# Substitutions in a minibinder against holo-[acyl-carrier-protein] synthase

The starting design is a 67-residue minibinder that lays its first and third helices across the β-strands of holo-[acyl-carrier-protein] synthase from Pseudomonadota. Structures and outcomes alike are computed rather than measured, so real binding may differ.

Target sequence: MIHGVGTDLLDADRIRSGLARFGEHYADRILAPAEHAGYFASRDPARFLAKCFAVKEAFAKATGTGLRAPVSLRNIAVLRDALGKPHIECAPELTAWLMARGITSHHASLSDEGDLVLAFVVLEQSSAPQNKLDNLS

Starting binder sequence: NSASELTLAEQMKETRKVFRRLAKRFNYDVKEVDDAFDKVEKNGYSPDDMRQLVELFDRITGHHKFQ

Predicted starting complex, target first:
């Protein structure tokens, strides 16, 4: 079953301008703790932030609530797997909230072209509560 | 980018609009987008069809970068 879907299209130049105006306070509002190492290692911090923000916005839309606690920018970490593909890792509070709603897995796609950053997120929902104790997601 | 709550069907309508805009921007066949979304709706939003929409997104945008 599918719980929801979300997209976000973002101009990285907007993020670059925000970062230039407000400095690290701007970045701190977007980043989850687990993303900090990648951010500080990035050769293009504004693009890094834009990618994180776009995926988080798409994720939030897919939940159906938008960015409303516990679905928050700090509770959603956009990380990469060994192949560089985006992988979403949720803080414990958000994980519990998702599990309570039967949201078991996600698919995320992230692409960019020039300054345009593009995200698409799909959230899968388990079937009715039958063997929740044996499910691994 | 409203904070209003949307049903899955409403989310899919908005998502199709986005995919159509991307198709036009990247010179991808809009009919293929509509056909894919029609199939997903007909099949009741199966996980397999939704994974194919993720792949379609990557094809439209040229799967340029994961970084």
């Amino acid at each position: 079953m599918i719980h929801g879907v979300g997209t976000d299209l973002l101009d990285a130049d907007r993020i670059r301008s925000g970062l230039a105006r407000f400095g690290e306070h701007y970045a701190d509002r977007i980043l989850a703790p687990a993303e900090h190492a990648g951010y500080f290692a990035s050769r293009d911090p504004a693009r890094f932030l834009a990618k994180c923000f776009a995926v988080k916005e798409a994720f939030a839309k897919a939940t159906g609530t938008g960015l409303r606690a516990p679905v928050s920018l700090r509770n959603i970490a956009v990380l990469r797997d060994a192949l560089g593909k985006p992988h979403i890792e949720c803080a414990p509070e958000l994980t519990a909230w998702l599990m309570a709603r039967g949201i078991t897995s996600h698919h995320a796609s992230l692409s960019d072209e020039g300054d345009l950053v593009l995200a698409f997120v799909v959230l899968e929902q388990s079937s009715a509560p039958q063997n929740k104790l044996d499910n691994l997601s | 980018n409203s904070a209003s709550e949307l049903t899955l069907a409403e989310q899919m309508k908005e998502t199709r609009k986005v995919f159509r805009r991307l198709a036009k921007r990247f010179n991808y066949d809009v009919k293929e987008v509509d056909d894919a979304f029609d199939k997903v709706e007909k099949n009741g939003y199966s996980p397999d069809d939704m994974r194919q929409l993720v792949e379609l997104f990557d094809r439209i945008t040229g799967h340029h970068k994961f970084q």

Along binder helix 1, L8 and M12 cover target I2, G4 and V5, while Q11 hydrogen-bonds to the target backbone. Farther on, L22, R25 and F26 meet a patch formed by target L9, E113, L116 and L118. Binder T15, F19, L53, V54 and F57 surround target F120. From helix 3, R51 forms a salt bridge with target E124, and D58 and T61 hydrogen-bond to target S109 and S111, respectively. This design is the first running best.

## Variant 1: R25Q, F26Y, F66D

Owing to R25Q, F26Y and F66D, the complex is predicted to weaken sharply. In the starting design, R25 rests against target L116 and F26 against target E113 and L118, while loop residue F66 has no regular partner. The variant cannot be placed reliably on the target, so contacts cannot say whether the shift in charge or the added hydroxyl matters.

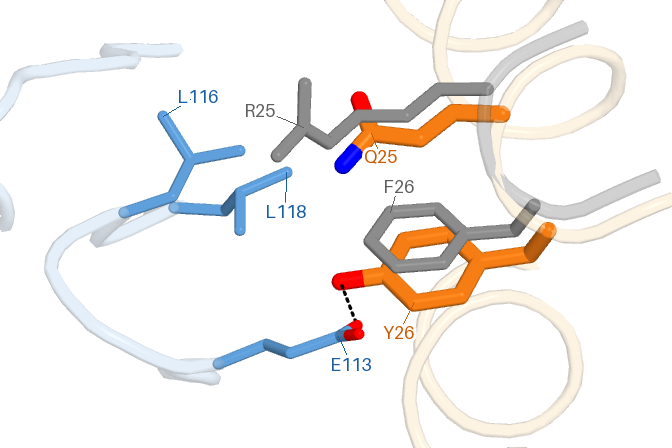
F26Y and R25Q beside target E113, L116 and L118, with old side chains gray, new ones orange and target residues blue. Here and below, any dashes link polar atoms that lie close in one sampled model; the discussion ignores those that don't recur across predictions.

## Variant 2: N1Q, F19L, V54I

N1Q, F19L and V54I together are unfavorable for predicted binding. Position 19 gives up target F120 and, as leucine, only grazes target T7. I54 keeps target F120 and adds target H107 and V122, while position 1 stays uninvolved. Losing the aromatic pairing may outweigh the wider reach of isoleucine.

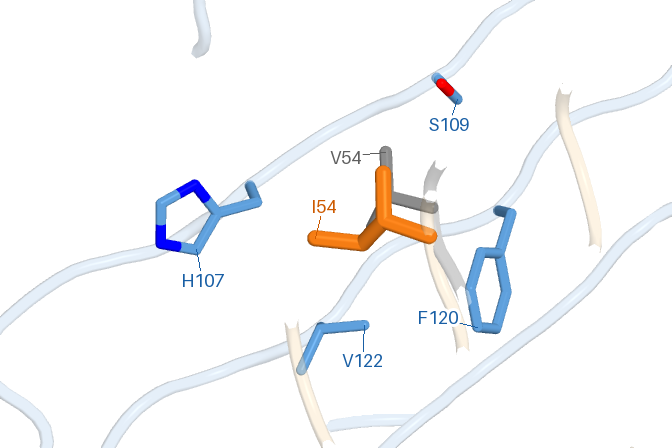
V54I among target H107, S109, F120 and V122.

## Variant 3: Y45F, T61E, H64Y

Compared with the running best, Y45F, T61E and H64Y are predicted to reduce affinity greatly. E61 retains the hydrogen bond to target S111 but leaves target L118 and brings a negative charge near target D112, a plausible source of repulsion. Position 45 loosens its contact with target I2. Position 64, previously free, now leans on target E113.

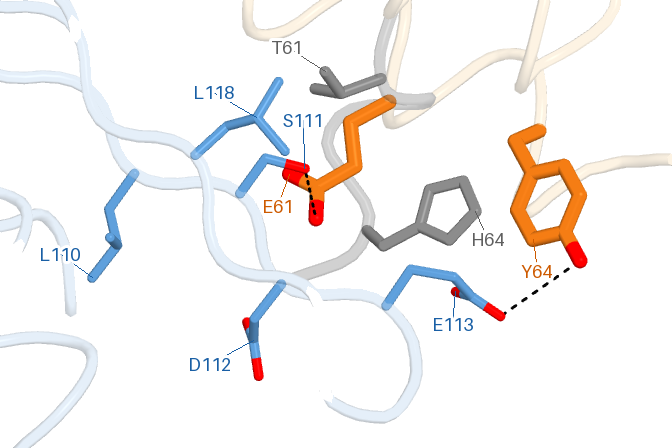
T61E and H64Y near target S111, D112, E113 and L118.

## Variant 4: P47T, R51F, V54M

With P47T, R51F and V54M, the modelled complex strengthens, and all three carry forward. Where V54 meets only target F120, the longer, flexible methionine also spreads over target H107, A108, S109 and V122. T47 replaces proline's glancing contacts with hydrogen bonds to target E124 and the backbone of target M1. These gains apparently outweigh the cost at position 51, which loses both target H107 and its salt bridge to target E124.

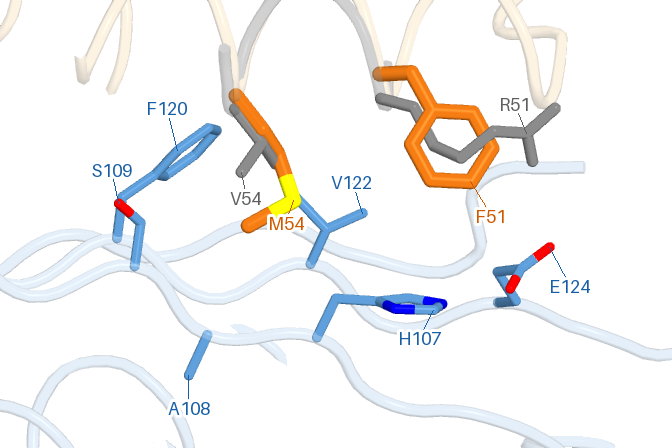
V54M and R51F with target H107, A108, S109, F120, V122 and E124.

## Variant 5: L8V, T15D, T61V

L8V, T15D and T61V are computed to be highly unfavorable for binding, and no dependable arrangement of the complex emerges. Each is a plausible cause. Valine shortens the side chain covering target I2 and G4, aspartate puts a charge where T15 meets hydrophobic target V5 and F120, and V61 lacks a hydroxyl to offer target S111.

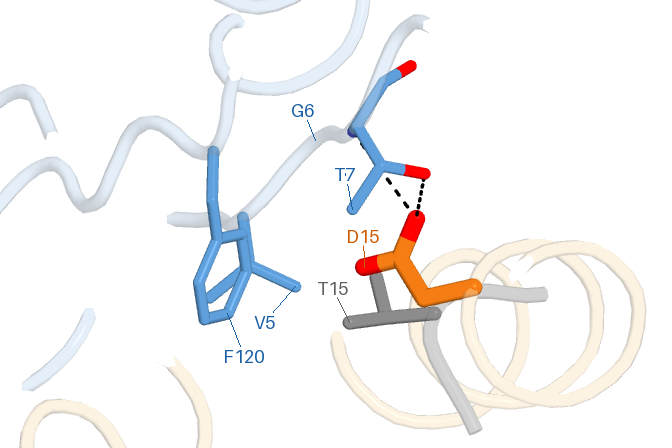
T15D next to target V5, G6, T7 and F120.

## Variant 6: T15V, T47P, M54V

Relative to the running best, T15V, T47P and M54V are predicted to reduce affinity severely. The two reversions remove the threonine that bonds to target M1 and E124 and the methionine that spans the strands. T15V removes a hydroxyl beside target V5 and F120. The binder's position becomes uncertain, and the loss cannot be assigned to one substitution.

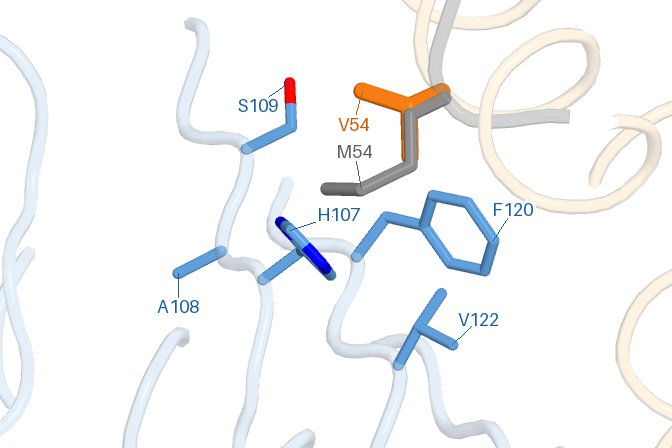
M54V facing target H107, A108, S109, F120 and V122.

## Variant 7: K13R

After K13R, the complex is expected to hold about as well as before. Neither lysine nor arginine engages the target consistently from this helix 1 position, and the positive charge is conserved. The running best keeps K13.

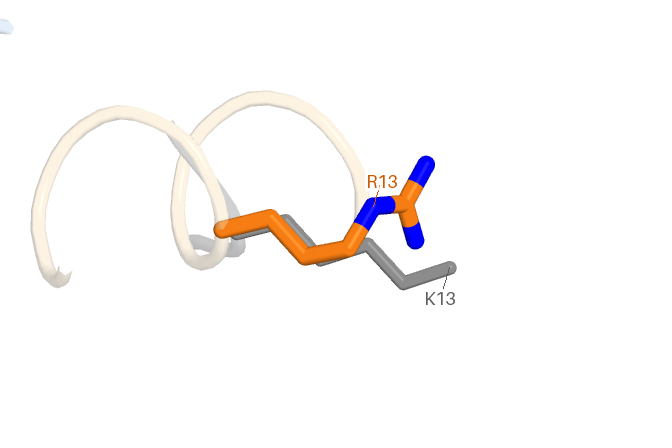
K13R on the binder, with no target residue near enough to show.

## Variant 8: L8A

L8A is strongly unfavorable for predicted binding. Leucine covers target I2 and G4, whereas alanine makes no lasting contact, and the hydrogen bond from binder T47 to target E124 also disappears. This isolated change suggests that the start of helix 1 needs a hydrophobic side chain long enough to reach the strand.

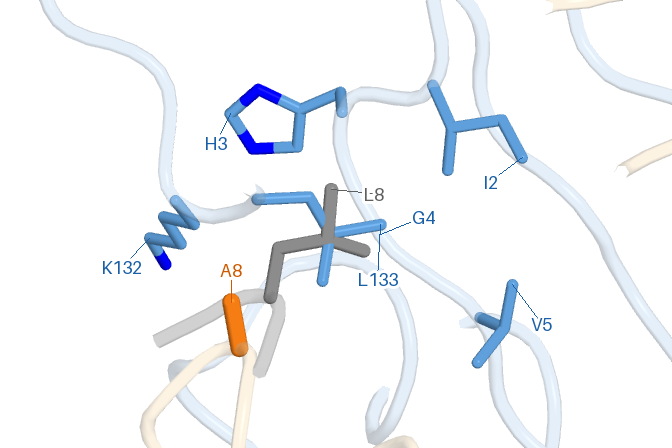
L8A alongside target I2, H3, G4 and V5.

## Variant 9: T7R

T7R, compared with the running best, is predicted to enhance affinity, and it carries forward. Threonine has no stable partner here, but arginine hydrogen-bonds to the backbone of target H3, probably helped by its length and its donor groups. Elsewhere, F51 picks up target H107, E5 leaves target G64 and T65, and T47 loses its bond to target M1.

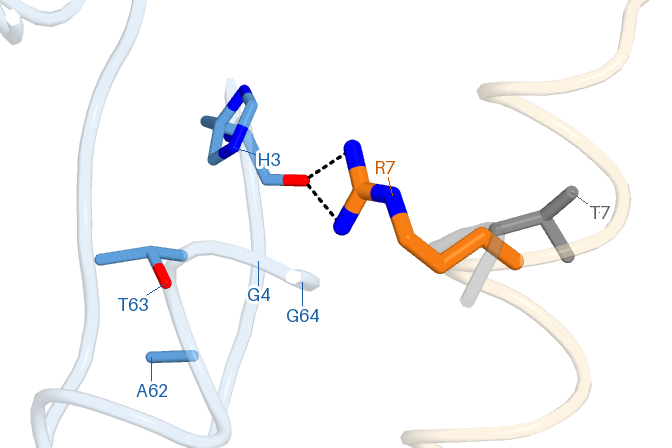
T7R near target H3, G4, A62, T63 and G64.

## Variant 10: M50A, D58E, H63K

Owing to M50A, D58E and H63K, the computed complex strengthens, and this variant becomes the running best. Glutamate, one carbon longer than aspartate, turns a marginal contact with target S109 into a hydrogen bond. Position 63 moves from target S111 to lie against target L110 and bond to its backbone. A50 keeps target I2 and trades target V122 for E124, while binder Q11 gains a bond to the backbone of target A62. The added hydrogen bonds may explain the gain, though no substitution is tested alone.

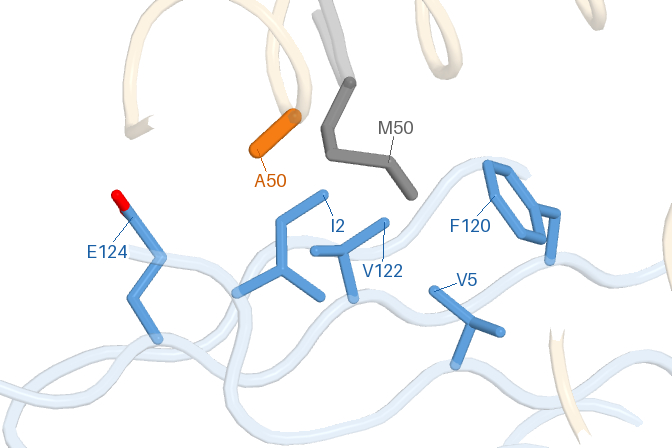
M50A amid target I2, V5, F120, V122 and E124.

## Variant 11: S46L

S46L is roughly neutral for predicted binding and is not kept. The loop serine skims target M1 and I2, and leucine skims only the latter, while binder A50 loses contact with target E124. The extra hydrophobic bulk seems to find little to cover.

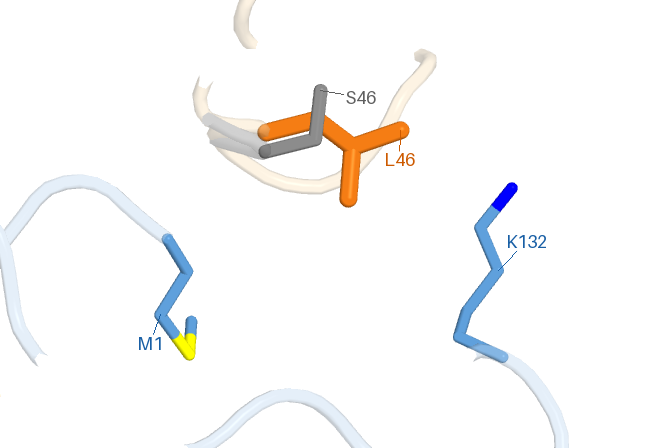
S46L beside target M1 and K132.

## Variant 12: F19I

Against the running best, F19I is predicted to reduce affinity substantially. Isoleucine still touches target F120, but contacts shift elsewhere: M12 loses target I2, T15 gains target T7, and A50 exchanges target E124 for V122. These shifts do not readily explain so large a drop. A flat ring may fit here in a way that a β-branched side chain cannot.

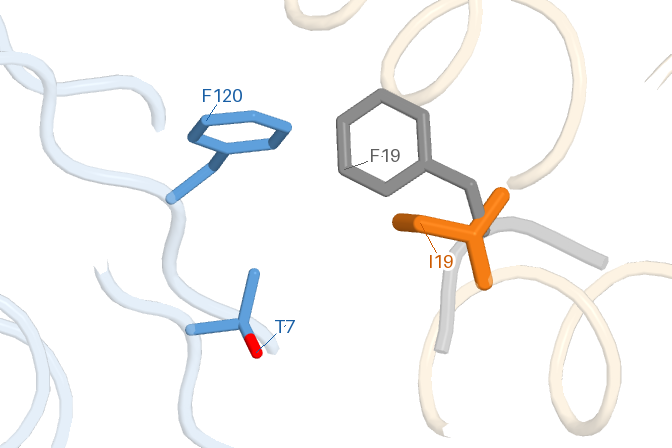
F19I with target T7 and F120.

## Variant 13: L8Y, F26W, F57Y

With L8Y, F26W and F57Y, the modelled complex weakens greatly and has no trustworthy geometry. All three enlarge side chains already at the interface: L8 on target I2, F26 on target E113 and L118, and F57 on target S109, L118, A119 and F120. Crowding or burial of a new polar group could be responsible.

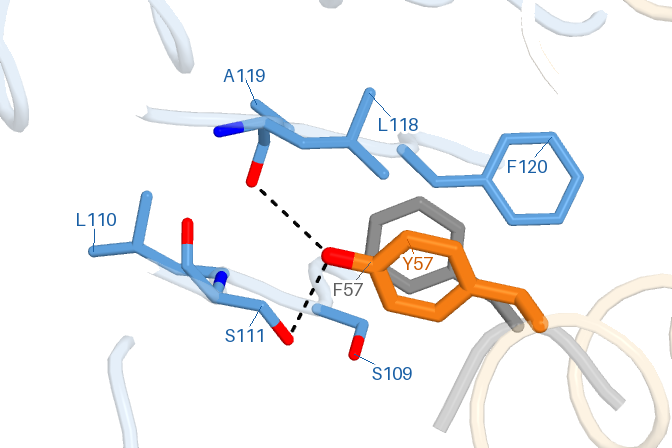
F57Y over target S109, S111, L118, A119 and F120.

## Variant 14: T47P, M54V, E58D

T47P, M54V and E58D are predicted to be about neutral for binding, so the running best stands. Position 47 swaps its hydrogen bond to target E124 for contact with target M1, V54 reaches only target F120, and D58 still bonds to target S109. Binder Q11 and T61 also lose hydrogen bonds, so the contacts do not explain the tolerance. The same reversions at 47 and 54 appear in variant 6, which casts suspicion on T15V there, although the backgrounds differ.

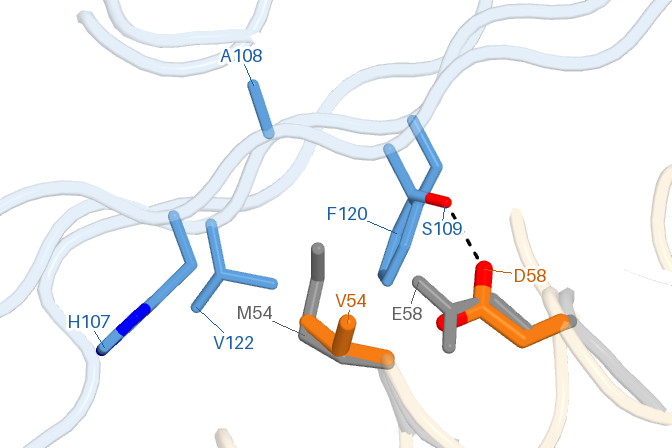
M54V and E58D opposite target H107, A108, S109, F120 and V122.

## Variant 15: T15M, R21Y, K63L

Compared with the running best, T15M, R21Y and K63L are expected to reduce affinity sharply. M15 extends beyond target F120 to target V5, G6 and T7, and Y21 settles on target L9, which arginine only brushes. However, L63 loses the contact and hydrogen bond with target L110, and T47 loses its bond to target E124. The polar losses may dominate, or methionine may be too bulky for its site.

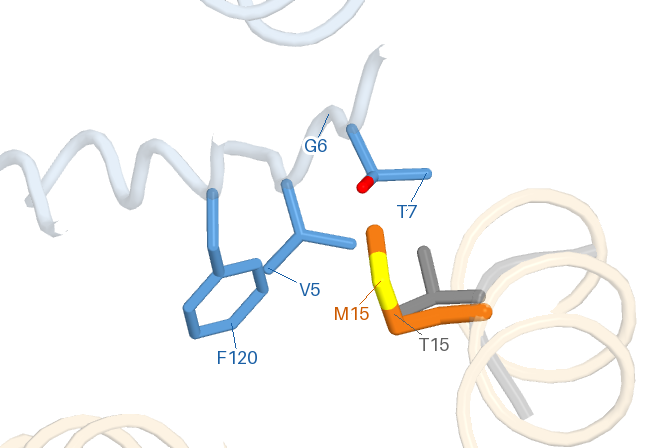
T15M against target V5, G6, T7 and F120.

## Variant 16: F19L, F57W, E58A

Owing to F19L, F57W and E58A, the complex is predicted to weaken. L19 no longer reaches target F120, and A58 gives up the hydrogen bond to target S109. W57 retains target L118, A119 and F120 but trades target S109 for T7, while binder L22 leaves target L118. As in variant 2, F19L accompanies a decline without being isolated as its cause.

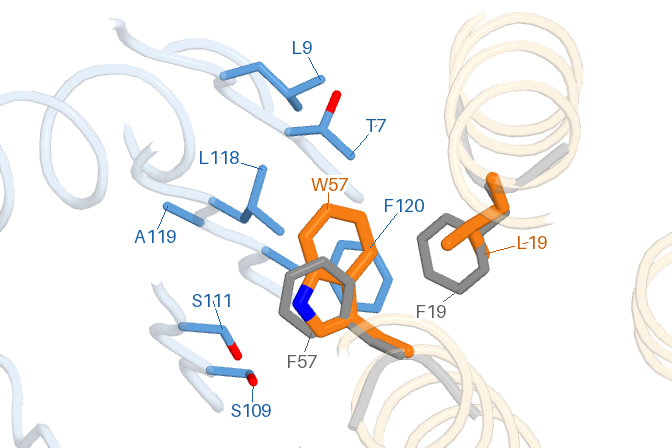
F57W and F19L around target T7, S109, L118, A119 and F120.

## Variant 17: L8M, L53A, K63F

L8M, L53A and K63F are very unfavorable for modelled binding. M8 keeps target I2 and adds target H3 and G4, and A53 still meets target F120 despite its smaller size. F63 loses lysine's hold on target L110. That missing hydrogen bond and thinner hydrophobic packing at position 53 are both plausible costs.

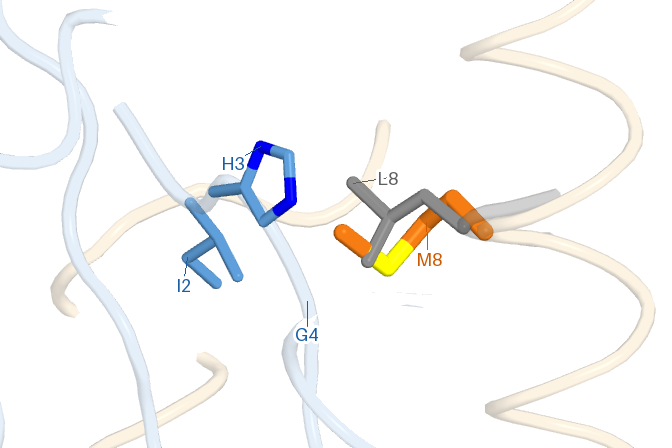
L8M along target I2, H3 and G4.

## Variant 18: L8A, R25E, E58Y

L8A, R25E and E58Y are predicted to leave affinity far below that of the running best. A8 loses target I2, repeating a substitution that is damaging alone in variant 8. Reversing the charge at position 25 removes a salt bridge to target E113 and contact with target L116. Y58 exchanges its hydrogen bond to target S109 for packing there and bonds to the backbone of target L110, which apparently does not compensate.

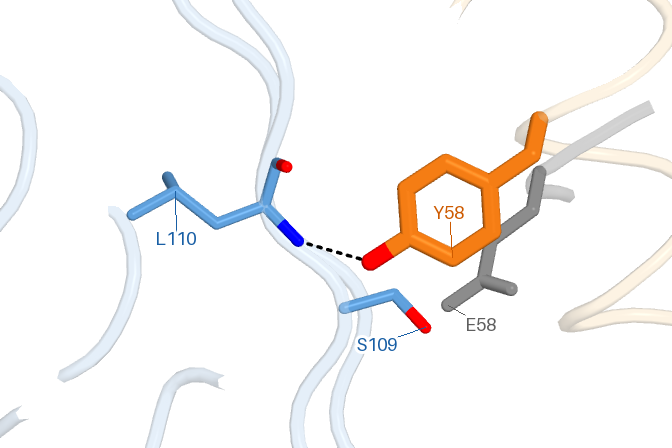
E58Y next to target S109 and L110.

## The resulting design: T7R, P47T, M50A, R51F, V54M, D58E, H63K

The overall best is variant 10, which includes the substitutions of variants 4 and 9. It is predicted to bind far better than the starting design, and its interface is modelled with confidence.

Final binder sequence: NSASELRLAEQMKETRKVFRRLAKRFNYDVKEVDDAFDKVEKNGYSTDDAFQLMELFERITGKHKFQ

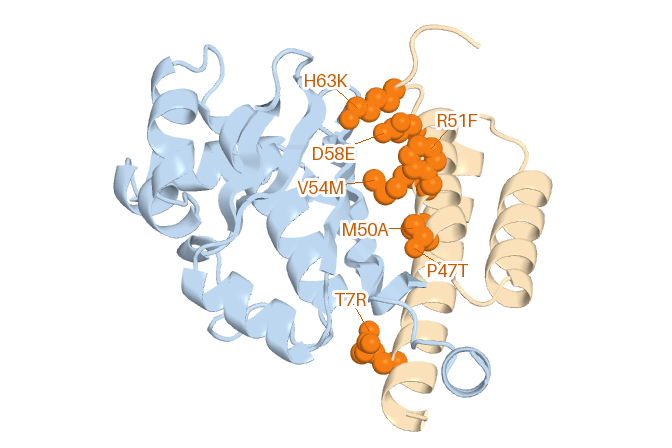
The whole final complex, with the target pale blue, the binder pale orange and side chains that differ from the start as orange spheres.

## What this target wants from a binder

The predictions favor a hydrophobic face fitted to the target's strands. The clearest cases are leucine at binder position 8, over target I2, and phenylalanine at 19, against target F120. Binder T15, L53, M54 and F57 complete the enclosure of that ring, although valine at 54 is tolerated in one combination. Binder L22 and F26 cover target L118.

Around this face, the predictions favor polar side chains with enough reach. Arginine at 7, bonding to the backbone of target H3, helps on its own. Support comes only from combined substitutions for lysine at 63 by target L110, arginine at 25 by target E113, an acid at 58 by target S109, and threonine at 61 by target S111.

The predictions argue most directly against alanine at 8 and isoleucine at 19. With less certainty, they disfavor replacing binder T15, enlarging the aromatics at 26 and 57, making 63 hydrophobic, or placing acids near target D112 and E113.